Substitutions in an antibody Fv against a DUF3219 protein

The target is a DUF3219 domain-containing protein from Bacillales: MVKEMKLNDHTFELTGFEEREENGRLVVSVKFNVTSEEYHDVTTLLYEEVFNISVPEKDMKFKGVITNYLTSLDNLYEDGQTGEYQVTFTEIE

The starting Fv, with each chain numbered sequentially (H: marks heavy-chain residues, L: light-chain residues, and target residues have no prefix): VH: QVQLQQSGPRLVRPSQTLSLTCAISGDSIASFLVQWNWIRQSPSRGLEWLGYTLQFPYEPNDYAVSVKSRITVNPDTSRNQFTLQLNSVTPEDTALYYCARHDIPTGGEYWGQGTLVTVSS VL: QSALTQPASVSGSPGQSITISCTGTSSDIENSDYISWYQQHPDKAPKVLLYYVSLRASGVSSRFSGSKSGNTASLTISGLQAEDQADYHCSSRTDGNRRVFGGGTKLTVL

In silico complex, binder last:
């Protein structure tokens, strides 16, 4: 199972990874956990909209945009809590 | 279904402030990965983007250089709406004004119905 | 004072393909990922067709496609239909923030 992805200069440890092709474009869906302490930094990163995405284990590099986003924010109002992010990137070049 | 309902005056005198409101239904002004925009359209200038607000993160607003000194876009989370204020208007600010929601994940946009604002004596 | 240049009008017959160009600076087109296309019928708000150069917005027909080369972005409409008669606008964002529009192109379906 793929365990690492880089978005721009940020490295994420993945809990899920899928790749597929839609309309001739690479589409990558990932899952990763975000703690209450990381939430603002990860959220701010995701607002950059366009990303240089690297998955070293697959020798994969592409420029992509977010085309789907879902988060589980259970108990984030308490310190030490963890939410799951599910993000889909679609290749644009 | 997301809908944007605009309101505000249709006639404003030169040097006054133009104020428009965009009320949101079917979504929240605080939605993540969404930009809330003002755009205007005139026969002589075509479409002109004026500015946006977005809810979270740190830099919630940006404005077109041509109006940056005169414009404010404000969210109002308690009323689920956002406003445009354009100060010191001239007849060149006469246009059809739109608010628009841009959804980053899907690329979809929902536009308000448009408000024709005339600036004249 | 449009920052992006579009032809004022284009025409085509039903079933044909047409291409509308949008030309700008290297910062507005060549080096921008934020190129969008809008369709606007008379007395209606613009509707987004494409964003990020070539991605179709939800519900947009695959007859609409986009590309760019150098300082020119292109919208191509294949299988032209009567309802495609409308105004078409391109837009770009420099540095991801400031949005600029082309002057618009009137498409006539003959």
């Amino acid at each position: 199972m793929v365990k690492e992805m880089k978005l721009n200069d940020h490295t994420f440890e993945l809990t899920g990874f899928e790749e597929r092709e839609e309309n001739g474009r690479l589409v990558v869906s990932v899952k990763f956990n975000v703690t209450s302490e990381e939430y603002h930094d990860v959220t701010t990163l995701l607002y950059e909209e366009v990303f240089n995405i690297s998955v070293p284990e697959k020798d994969m590099k592409f420029k992509g945009v977010i085309t789907n986003y879902l988060t589980s924010l259970d108990n984030l109002y308490e310190d030490g809590q963890t939410g799951e992010y599910q993000v889909t990137f679609t290749e644009i070049e | 279904q997301v809908q944007l309902q605009q309101s505000g005056p249709r006639l404003v005198r030169p040097s006054q402030t133009l104020s428009l409101t965009c009320a949101i239904s079917g979504d929240s002004i605080a939605s993540f990965l969404v930009q809330w925009n003002w755009i205007r359209q005139s026969p002589s200038r075509g479409l002109e983007w004026l500015g946006y607000t977005l809810q979270f993160p740190y830099e919630p607003n940006d404005y077109a250089v041509s109006v940056k000194s005169r414009i404010t876009v404000n969210p109002d989370t308690s009323r689920n709406q956002f406003t445009l204020q354009l100060n010191s208007v001239t007849p060149e600010d006469t246009a059809l004004y739109y608010c628009a929601r841009h959804d980053i994940p899907t690329g979809g946009e929902y536009w308000g119905q448009g408000t024709l604002v005339t600036v004249s004596s | 004072q449009s920052a992006l240049t579009q032809p004022a009008s284009v025409s085509g017959s039903p079933g044909q393909s047409i291409t509308i160009s949008c030309t700008g600076t290297s910062s507005d087109i060549e080096n921008s990922d934020y190129i969008s296309w809008y369709q606007q019928h008379p007395d209606k708000a613009p509707k987004v067709l494409l964003y990020y150069v070539s991605l179709r917005a939800s519900g947009v027909s695959s007859r609409f496609s986009g590309s760019k080369s150098g300082n020119t972005a292109s919208l191509t409409i294949s299988g032209l239909q009567a309802e495609d008669q409308a105004d078409y606008h391109c837009s770009s964002r420099t540095d991801g923030n400031r949005r600029v529009f082309g002057g618009g192109t009137k498409l006539t379906v003959l």

All structures and binding outcomes here are computational predictions, and none has been measured.

1. Is predicted binding worse or better with L:S54Q and L:L55Q? Far worse. In the starting design, these CDR-L2 neighbours both reach the target's Arg25: L:Ser54 hydrogen-bonds to it, and L:Leu55 rests against it and Ile92. Two flexible, polar glutamines may fit this spot poorly, but the variant cannot be placed reliably on the target, and neither substitution is tested alone. The starting design remains the current lead.

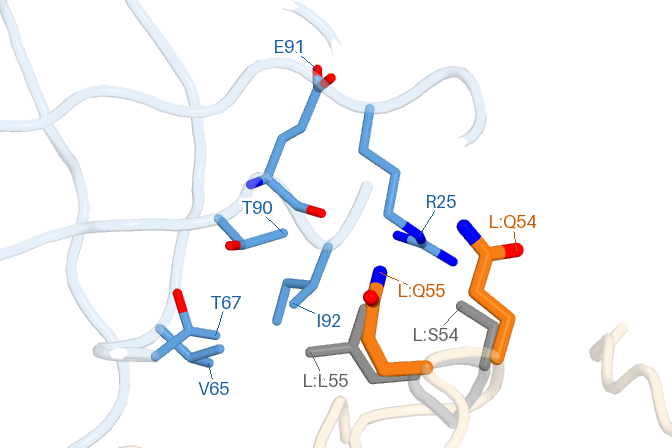
L:S54Q and L:L55Q are laid onto the earlier design's pose near Arg25, Val65 and Ile92, with old side chains gray, new ones orange and target residues blue. These views use one predicted model apiece and draw its polar contacts as dashes; only those that persist from model to model count as bonds in the text.

2. What happens to binding if we go with H:P105Y and L:Y52N? It is predicted to get much weaker. H:Pro105 only grazes the target strand from Ile66 to Tyr69, whereas L:Tyr52 hydrogen-bonds to Glu49 and lies against Val50 and Val65. Asparagine probably cannot cover those valines as a ring does, and a tyrosine in CDR-H3 may crowd the strand. With no dependable model of the complex, either explanation remains possible.

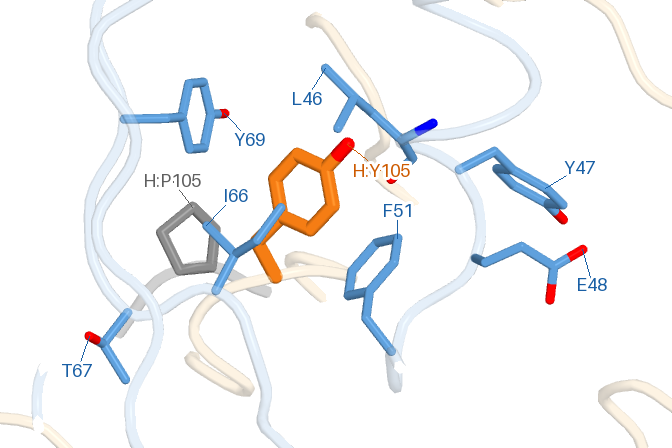
H:P105Y is shown with target residues including Ile66, Thr67 and Tyr69.

3. Would swapping the current lead for the L:R98K variant improve predicted binding? Yes, it is an improvement. Neither arginine nor lysine at this CDR-L3 position keeps a contact with the target, and the positive charge is preserved, so the contacts do not explain the gain. The variant becomes the current lead.

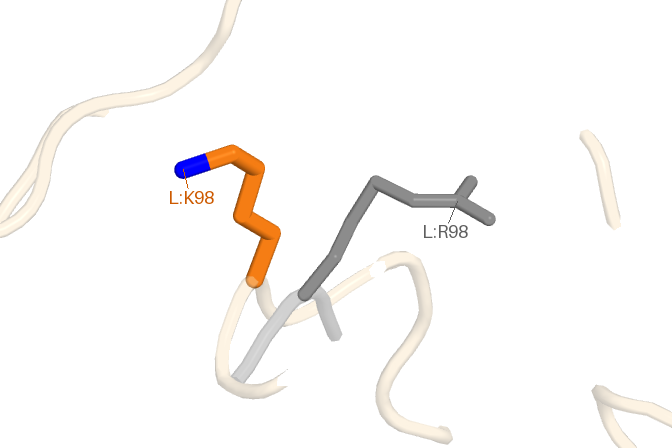
L:R98K is shown with no target residue near enough to draw.

4. After H:Q35I and L:R99K, how well does this Fv bind? Better than before, the prediction says. H:Gln35, though it reaches Glu49 in the starting design, has no consistent partner in the current lead, while H:Ile35 settles against Tyr47. Nearby, H:Leu33 gains Ile66 as H:Pro105 loses it, and H:Phe56 trades packing against Thr44 and Tyr47 for contact with Tyr39 and a backbone hydrogen bond to Tyr47. Nonpolar surface beside the Tyr47 ring plausibly helps, although L:R99K, which makes no lasting contact before or after, may contribute indirectly. Both substitutions are carried forward.

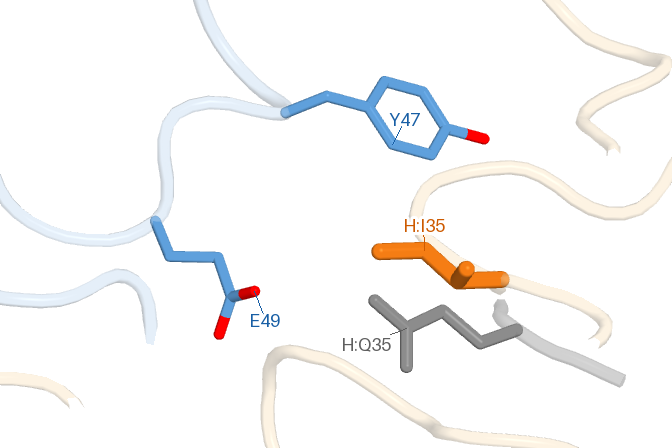
H:Q35I is shown with the target's Tyr47 and Glu49.

5. How should we characterise the outcome of H:L33W and H:L54I? As severely impaired binding in the prediction. H:Leu33 nestles among Leu46, Tyr47, Ile66 and Tyr69 and makes a backbone hydrogen bond to Tyr47, which H:Leu54 also touches. The variant finds no convincing position on the target. Both replacements are hydrophobic, so shape is the likelier problem: tryptophan may be too large, or isoleucine may branch too near the backbone. Neither is kept.

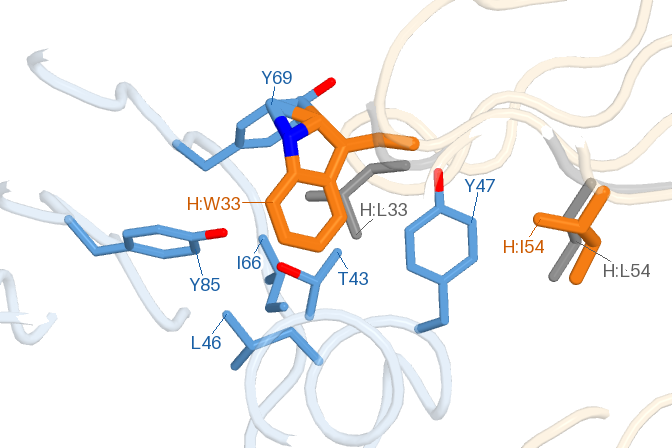
H:L33W and H:L54I appear with target residues including Leu46, Tyr47, Ile66 and Tyr69.

6. Is modelled binding worse or better with H:F56N and L:R93K? Neither; it is about unchanged. H:Asn56 keeps the phenylalanine's contact with Thr43, gives up Tyr39 and the backbone bond to Tyr47, and hydrogen-bonds to Thr44. L:Lys93 loses the arginine's bond to the Glu48 backbone but preserves the salt bridge to Glu49. Elsewhere in CDR-H2, H:Tyr58 gains His40 while H:Pro57 and H:Glu59 lose contacts. These gains and losses may cancel, and the current lead stays.

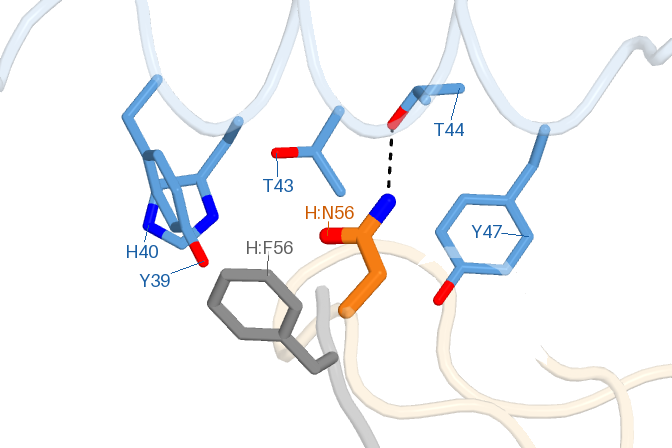
H:F56N is shown with the target's Tyr39, His40, Thr43, Thr44 and Tyr47.

7. What happens to predicted binding with H:H102Y and L:Y34I? It improves. H:His102 hardly reaches Glu49, but the longer H:Tyr102 lies against it and forms a hydrogen bond. L:Ile34 covers Glu49 and Val50 as L:Tyr34 does, and L:Asp33 gains contact with Ile92. The bonds from L:Tyr34 and L:Arg93 to the Glu48 backbone disappear, so they seem dispensable. The benefit could come from the new bond, from a more compact side chain beside Val50, or from both. The pair joins the current lead.

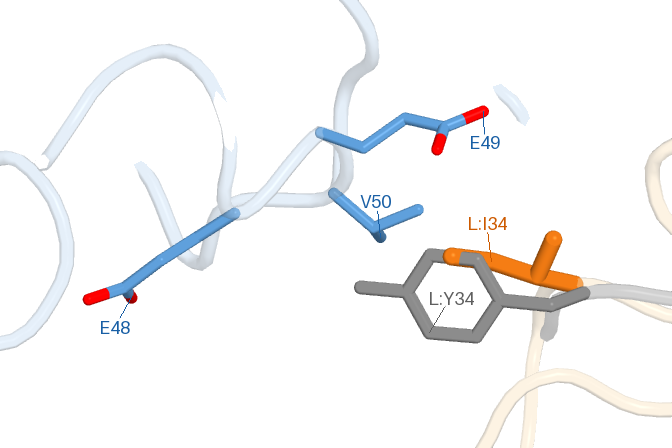
L:Y34I is shown beside the target's Glu48, Glu49 and Val50.

8. Would moving to the H:P105S variant improve our expected hold on the target? No, it is a lateral change. Proline touches Thr67 and Tyr69, while serine retains only Tyr69, and a hydrogen bond appears between L:Ser54 and Arg25. The rigid proline ring seems not to be essential here, but serine offers no advantage and is not adopted.

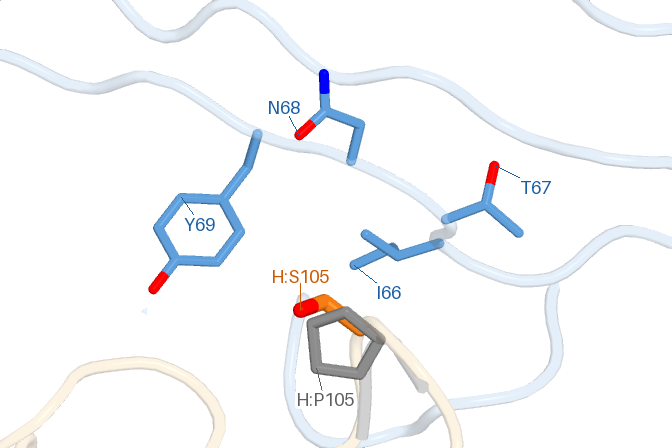
H:P105S is shown along the target's Ile66, Thr67, Asn68 and Tyr69.

9. After H:I104V, how well is this Fv expected to bind? Less well than before. Valine meets the same partners as isoleucine, Tyr47 and Glu49, and H:Pro105 even adds Ile66. The list of partners therefore does not account for the loss. Being one carbon smaller, valine may fill the space less snugly. H:Ile104 stays.

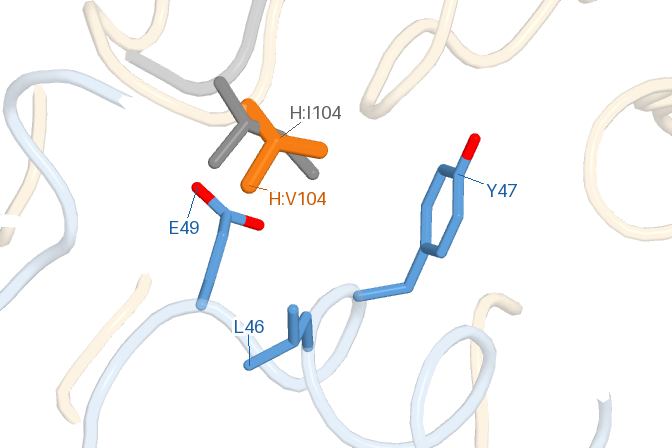
H:I104V is shown with the target's Leu46, Tyr47 and Glu49.

10. How would you describe the outcome of H:I104V together with L:D28L? Predicted binding is impaired. This time H:Val104 keeps Glu49 but loses Tyr47, while H:Pro105 again picks up Ile66. Neither L:Asp28 nor L:Leu28 engages the target consistently. Since valine is also a setback alone, it is the likelier cause, and the light-chain substitution does not rescue it. Both are dropped.

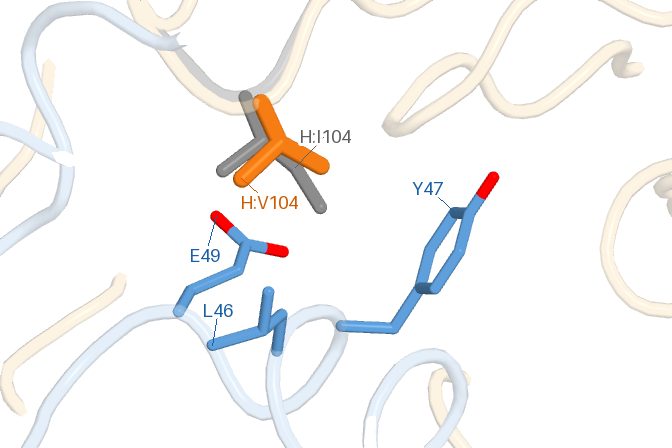
H:I104V, as modelled in this paired variant, appears with the target's Leu46, Tyr47 and Glu49.

11. Is computed binding worse or better with H:L33N? Much worse. Asparagine preserves the backbone hydrogen bond to Tyr47 and still touches Tyr47 and Tyr69, but it loses the aliphatic partners Leu46 and Ile66. Other contacts go too: H:Phe32 with Tyr85, H:Ile35 with Tyr47, and H:Pro105 with Thr67. Asparagine is close to leucine in size, so this single substitution suggests that the patch needs hydrophobic character. An amide would have to shed water there with little in return. Leucine is retained.

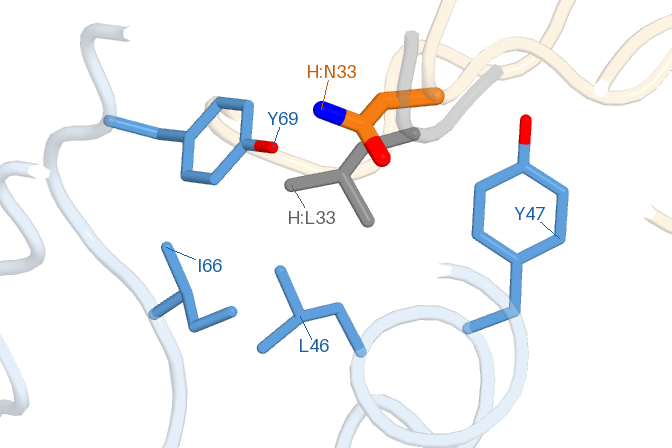
H:L33N is shown among the target's Leu46, Tyr47, Ile66 and Tyr69.

12. What becomes of binding if we go with H:L33Q and H:F56W? It weakens sharply in the prediction. The Fv shifts on the target, and H:Gln33 touches only Thr43, leaving the leucine's whole hydrophobic patch and its backbone bond. H:Trp56 lies against His40 and Thr43, while H:Phe32 loses Leu46, Tyr47 and Tyr69. A polar replacement for H:Leu33 is again a plausible cause, though the bulky tryptophan may share responsibility. The current lead stands.

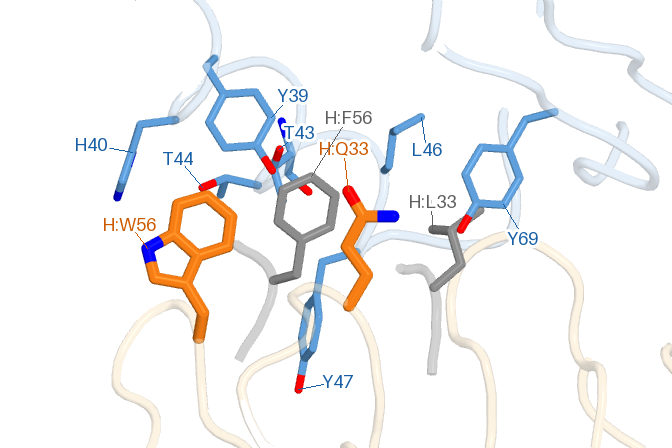
H:L33Q and H:F56W appear with target residues including His40, Thr43, Leu46, Tyr47 and Tyr69.

13. Would exchanging the current lead for the variant with H:F32Y and H:L33D improve predicted binding? No, it is a large setback. H:Phe32 ordinarily sits against Thr43, Leu46, Tyr47, Tyr69 and Tyr85, sharing much of its patch with H:Leu33. Burying a hydroxyl and a negative charge on this largely nonpolar surface is probably costly. No trustworthy arrangement of the complex emerges, and we cannot tell whether the tyrosine alone would be tolerated. Neither substitution goes forward.

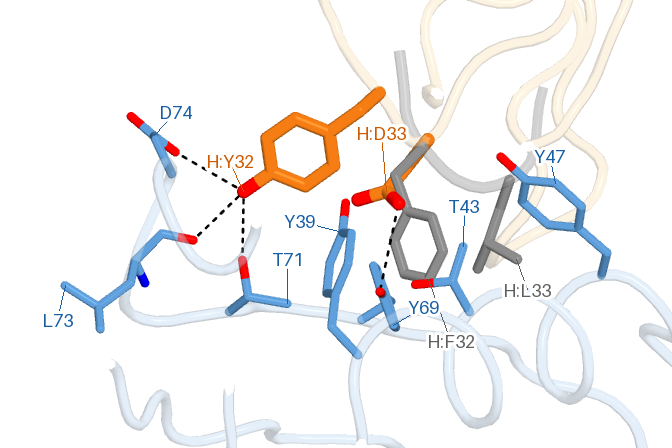
H:F32Y and H:L33D appear with target residues including Tyr39, Thr43, Tyr47 and Tyr69.

14. After L:N97S, how well should we expect the Fv to bind? About as well as before. L:Asn97 merely brushes Tyr47, and the shorter serine has no regular target partner. There seems to be little to lose or gain in this exchange of small polar residues, and the asparagine stays.

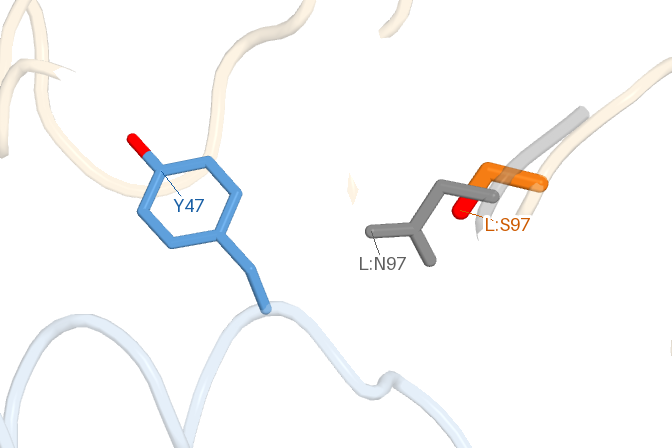
L:N97S is shown with the target's Tyr47.

15. How do we characterise the outcome of H:L54N and L:D33P? As a decline in modelled binding. H:Asn54 still meets Tyr47, but offers the ring a polar amide in place of a hydrocarbon. L:Pro33 remains against Val50, Lys63 and Ile92, yet cannot make the aspartate's salt bridge to Lys63. The CDR-H2 contacts also rearrange, with H:Pro57 losing Thr43 and Tyr47. Either the missing charge pair or the altered packing around Tyr47 could be responsible, and both substitutions are left behind.

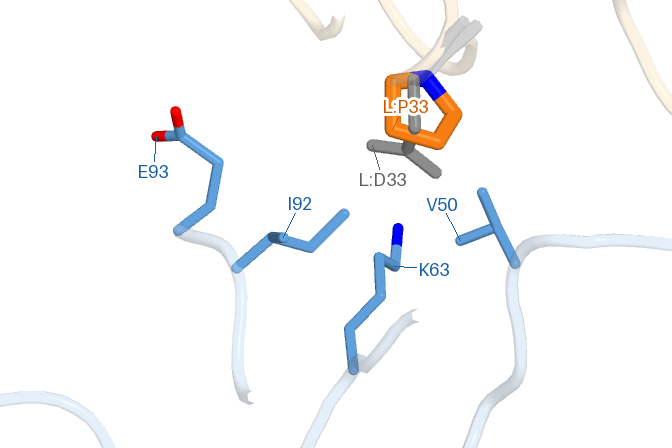
L:D33P is shown with the target's Val50, Lys63, Ile92 and Glu93.

16. Is binding predicted to be worse or better with H:Y102W? Worse. H:Tyr102 both rests against Glu49 and hydrogen-bonds to it, whereas tryptophan holds no stable contact with the target. The broader indole, which lacks the tyrosine's hydroxyl, may be hard to accommodate here. H:Pro105 gains Ile66, apparently without making up the difference, and the current lead is unchanged.

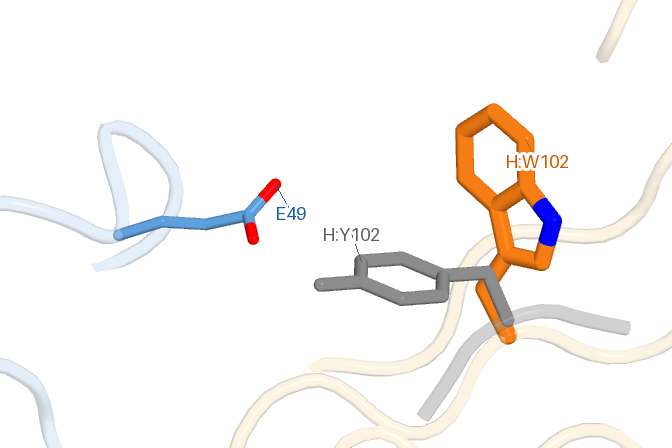
H:Y102W is shown with the target's Glu49.

17. What happens to computed binding if we choose H:P57V and H:Y102Q? It gets stronger. H:Val57 keeps the proline's contacts with Thr43 and Tyr47 and adds Thr44, while H:Tyr58 gains Asp41. Meanwhile, H:Gln102 only skims Glu49, H:Ile35 loses Tyr47, and H:Phe56 loses its backbone bond to that residue. A closer fit of CDR-H2 along the target helix may outweigh these losses, although neither substitution is isolated. The bond from H:Tyr102 to Glu49 appears unnecessary in this setting, so the trouble with tryptophan may lie in its bulk. This variant becomes the current lead.

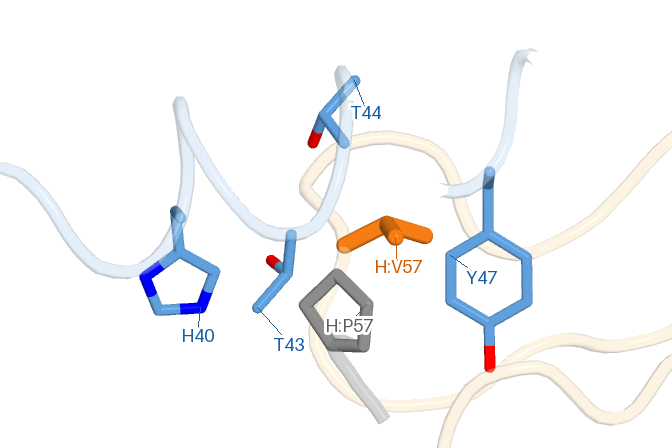
H:P57V is shown with the target's His40, Thr43, Thr44 and Tyr47.

18. Would restoring two starting residues, through H:I35Q and L:I34Y, improve on the current lead? No, the prediction is a major setback. H:Gln35 hydrogen-bonds to Glu49, which the isoleucine scarcely reaches, and L:Tyr34 bonds to the Glu48 backbone while still covering Glu49 and Val50. However, H:Phe32 loses Tyr47 and H:Tyr58 loses Asp41. The added bonds may not repay the cost of burying polar groups and disturbing the packing along the helix. The isoleucines matter as a pair, though their separate shares are unknown, and both stay.

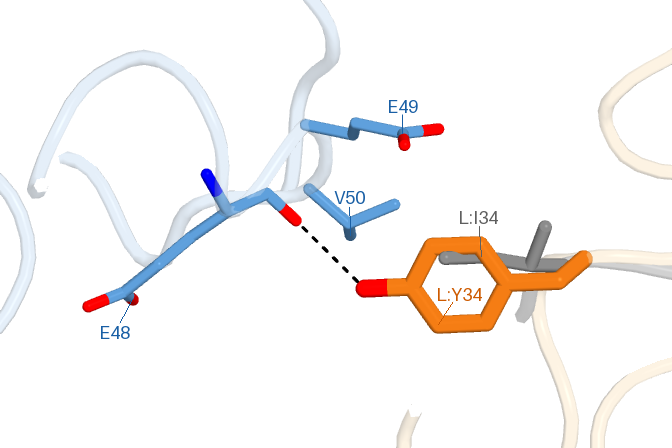
L:I34Y is shown beside the target's Glu48, Glu49 and Val50.

The best design overall is variant 17, which carries H:Q35I, H:P57V, H:H102Q, L:Y34I, L:R98K and L:R99K relative to the start. It is predicted to bind far better than the starting Fv, and its interface is modelled with confidence.

Its sequence is: VH: QVQLQQSGPRLVRPSQTLSLTCAISGDSIASFLVIWNWIRQSPSRGLEWLGYTLQFVYEPNDYAVSVKSRITVNPDTSRNQFTLQLNSVTPEDTALYYCARQDIPTGGEYWGQGTLVTVSS VL: QSALTQPASVSGSPGQSITISCTGTSSDIENSDIISWYQQHPDKAPKVLLYYVSLRASGVSSRFSGSKSGNTASLTISGLQAEDQADYHCSSRTDGNKKVFGGGTKLTVL

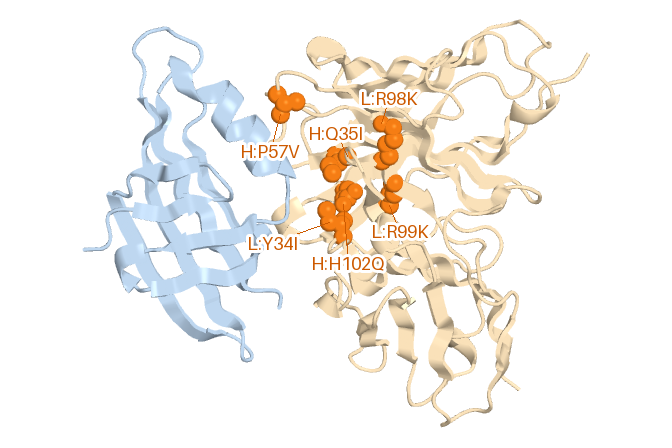
The whole final complex is shown with the target pale blue, the binder pale orange and the side chains that differ from the start as orange spheres.

So what does this target want from a binder? The predictions favor hydrophobic cover where the helix bearing Leu46 and Tyr47 meets the strand bearing Ile66 and Tyr69. An aromatic H:Phe32 and an aliphatic H:Leu33 supply it, supported by backbone hydrogen bonds from CDR-H1. Around Tyr47, the favored design places H:Leu54, H:Val57 and H:Ile104, the last preferred over the smaller valine, while H:Phe56 and H:Tyr58 extend the contact along the helix.

At the loop bearing Glu49 and Val50, the predictions favor compact nonpolar residues alongside well-placed polar partners. H:Ile35 and L:Ile34 together are preferred to glutamine and tyrosine. L:Tyr52 hydrogen-bonds to Glu49 while covering Val50 and Val65, a positive L:Arg93 pairs with Glu49, and a negative L:Asp33 pairs with Lys63. These last three are varied only alongside other substitutions, so their individual importance is less certain.

Above all, the predictions argue against replacing H:Leu33, since every variant with a polar, charged or much larger residue there fares far worse. They also disfavor tryptophan in place of H:Tyr102, paired glutamines in place of L:Ser54 and L:Leu55, and extra hydrogen bonds that come at the expense of packing around Tyr47.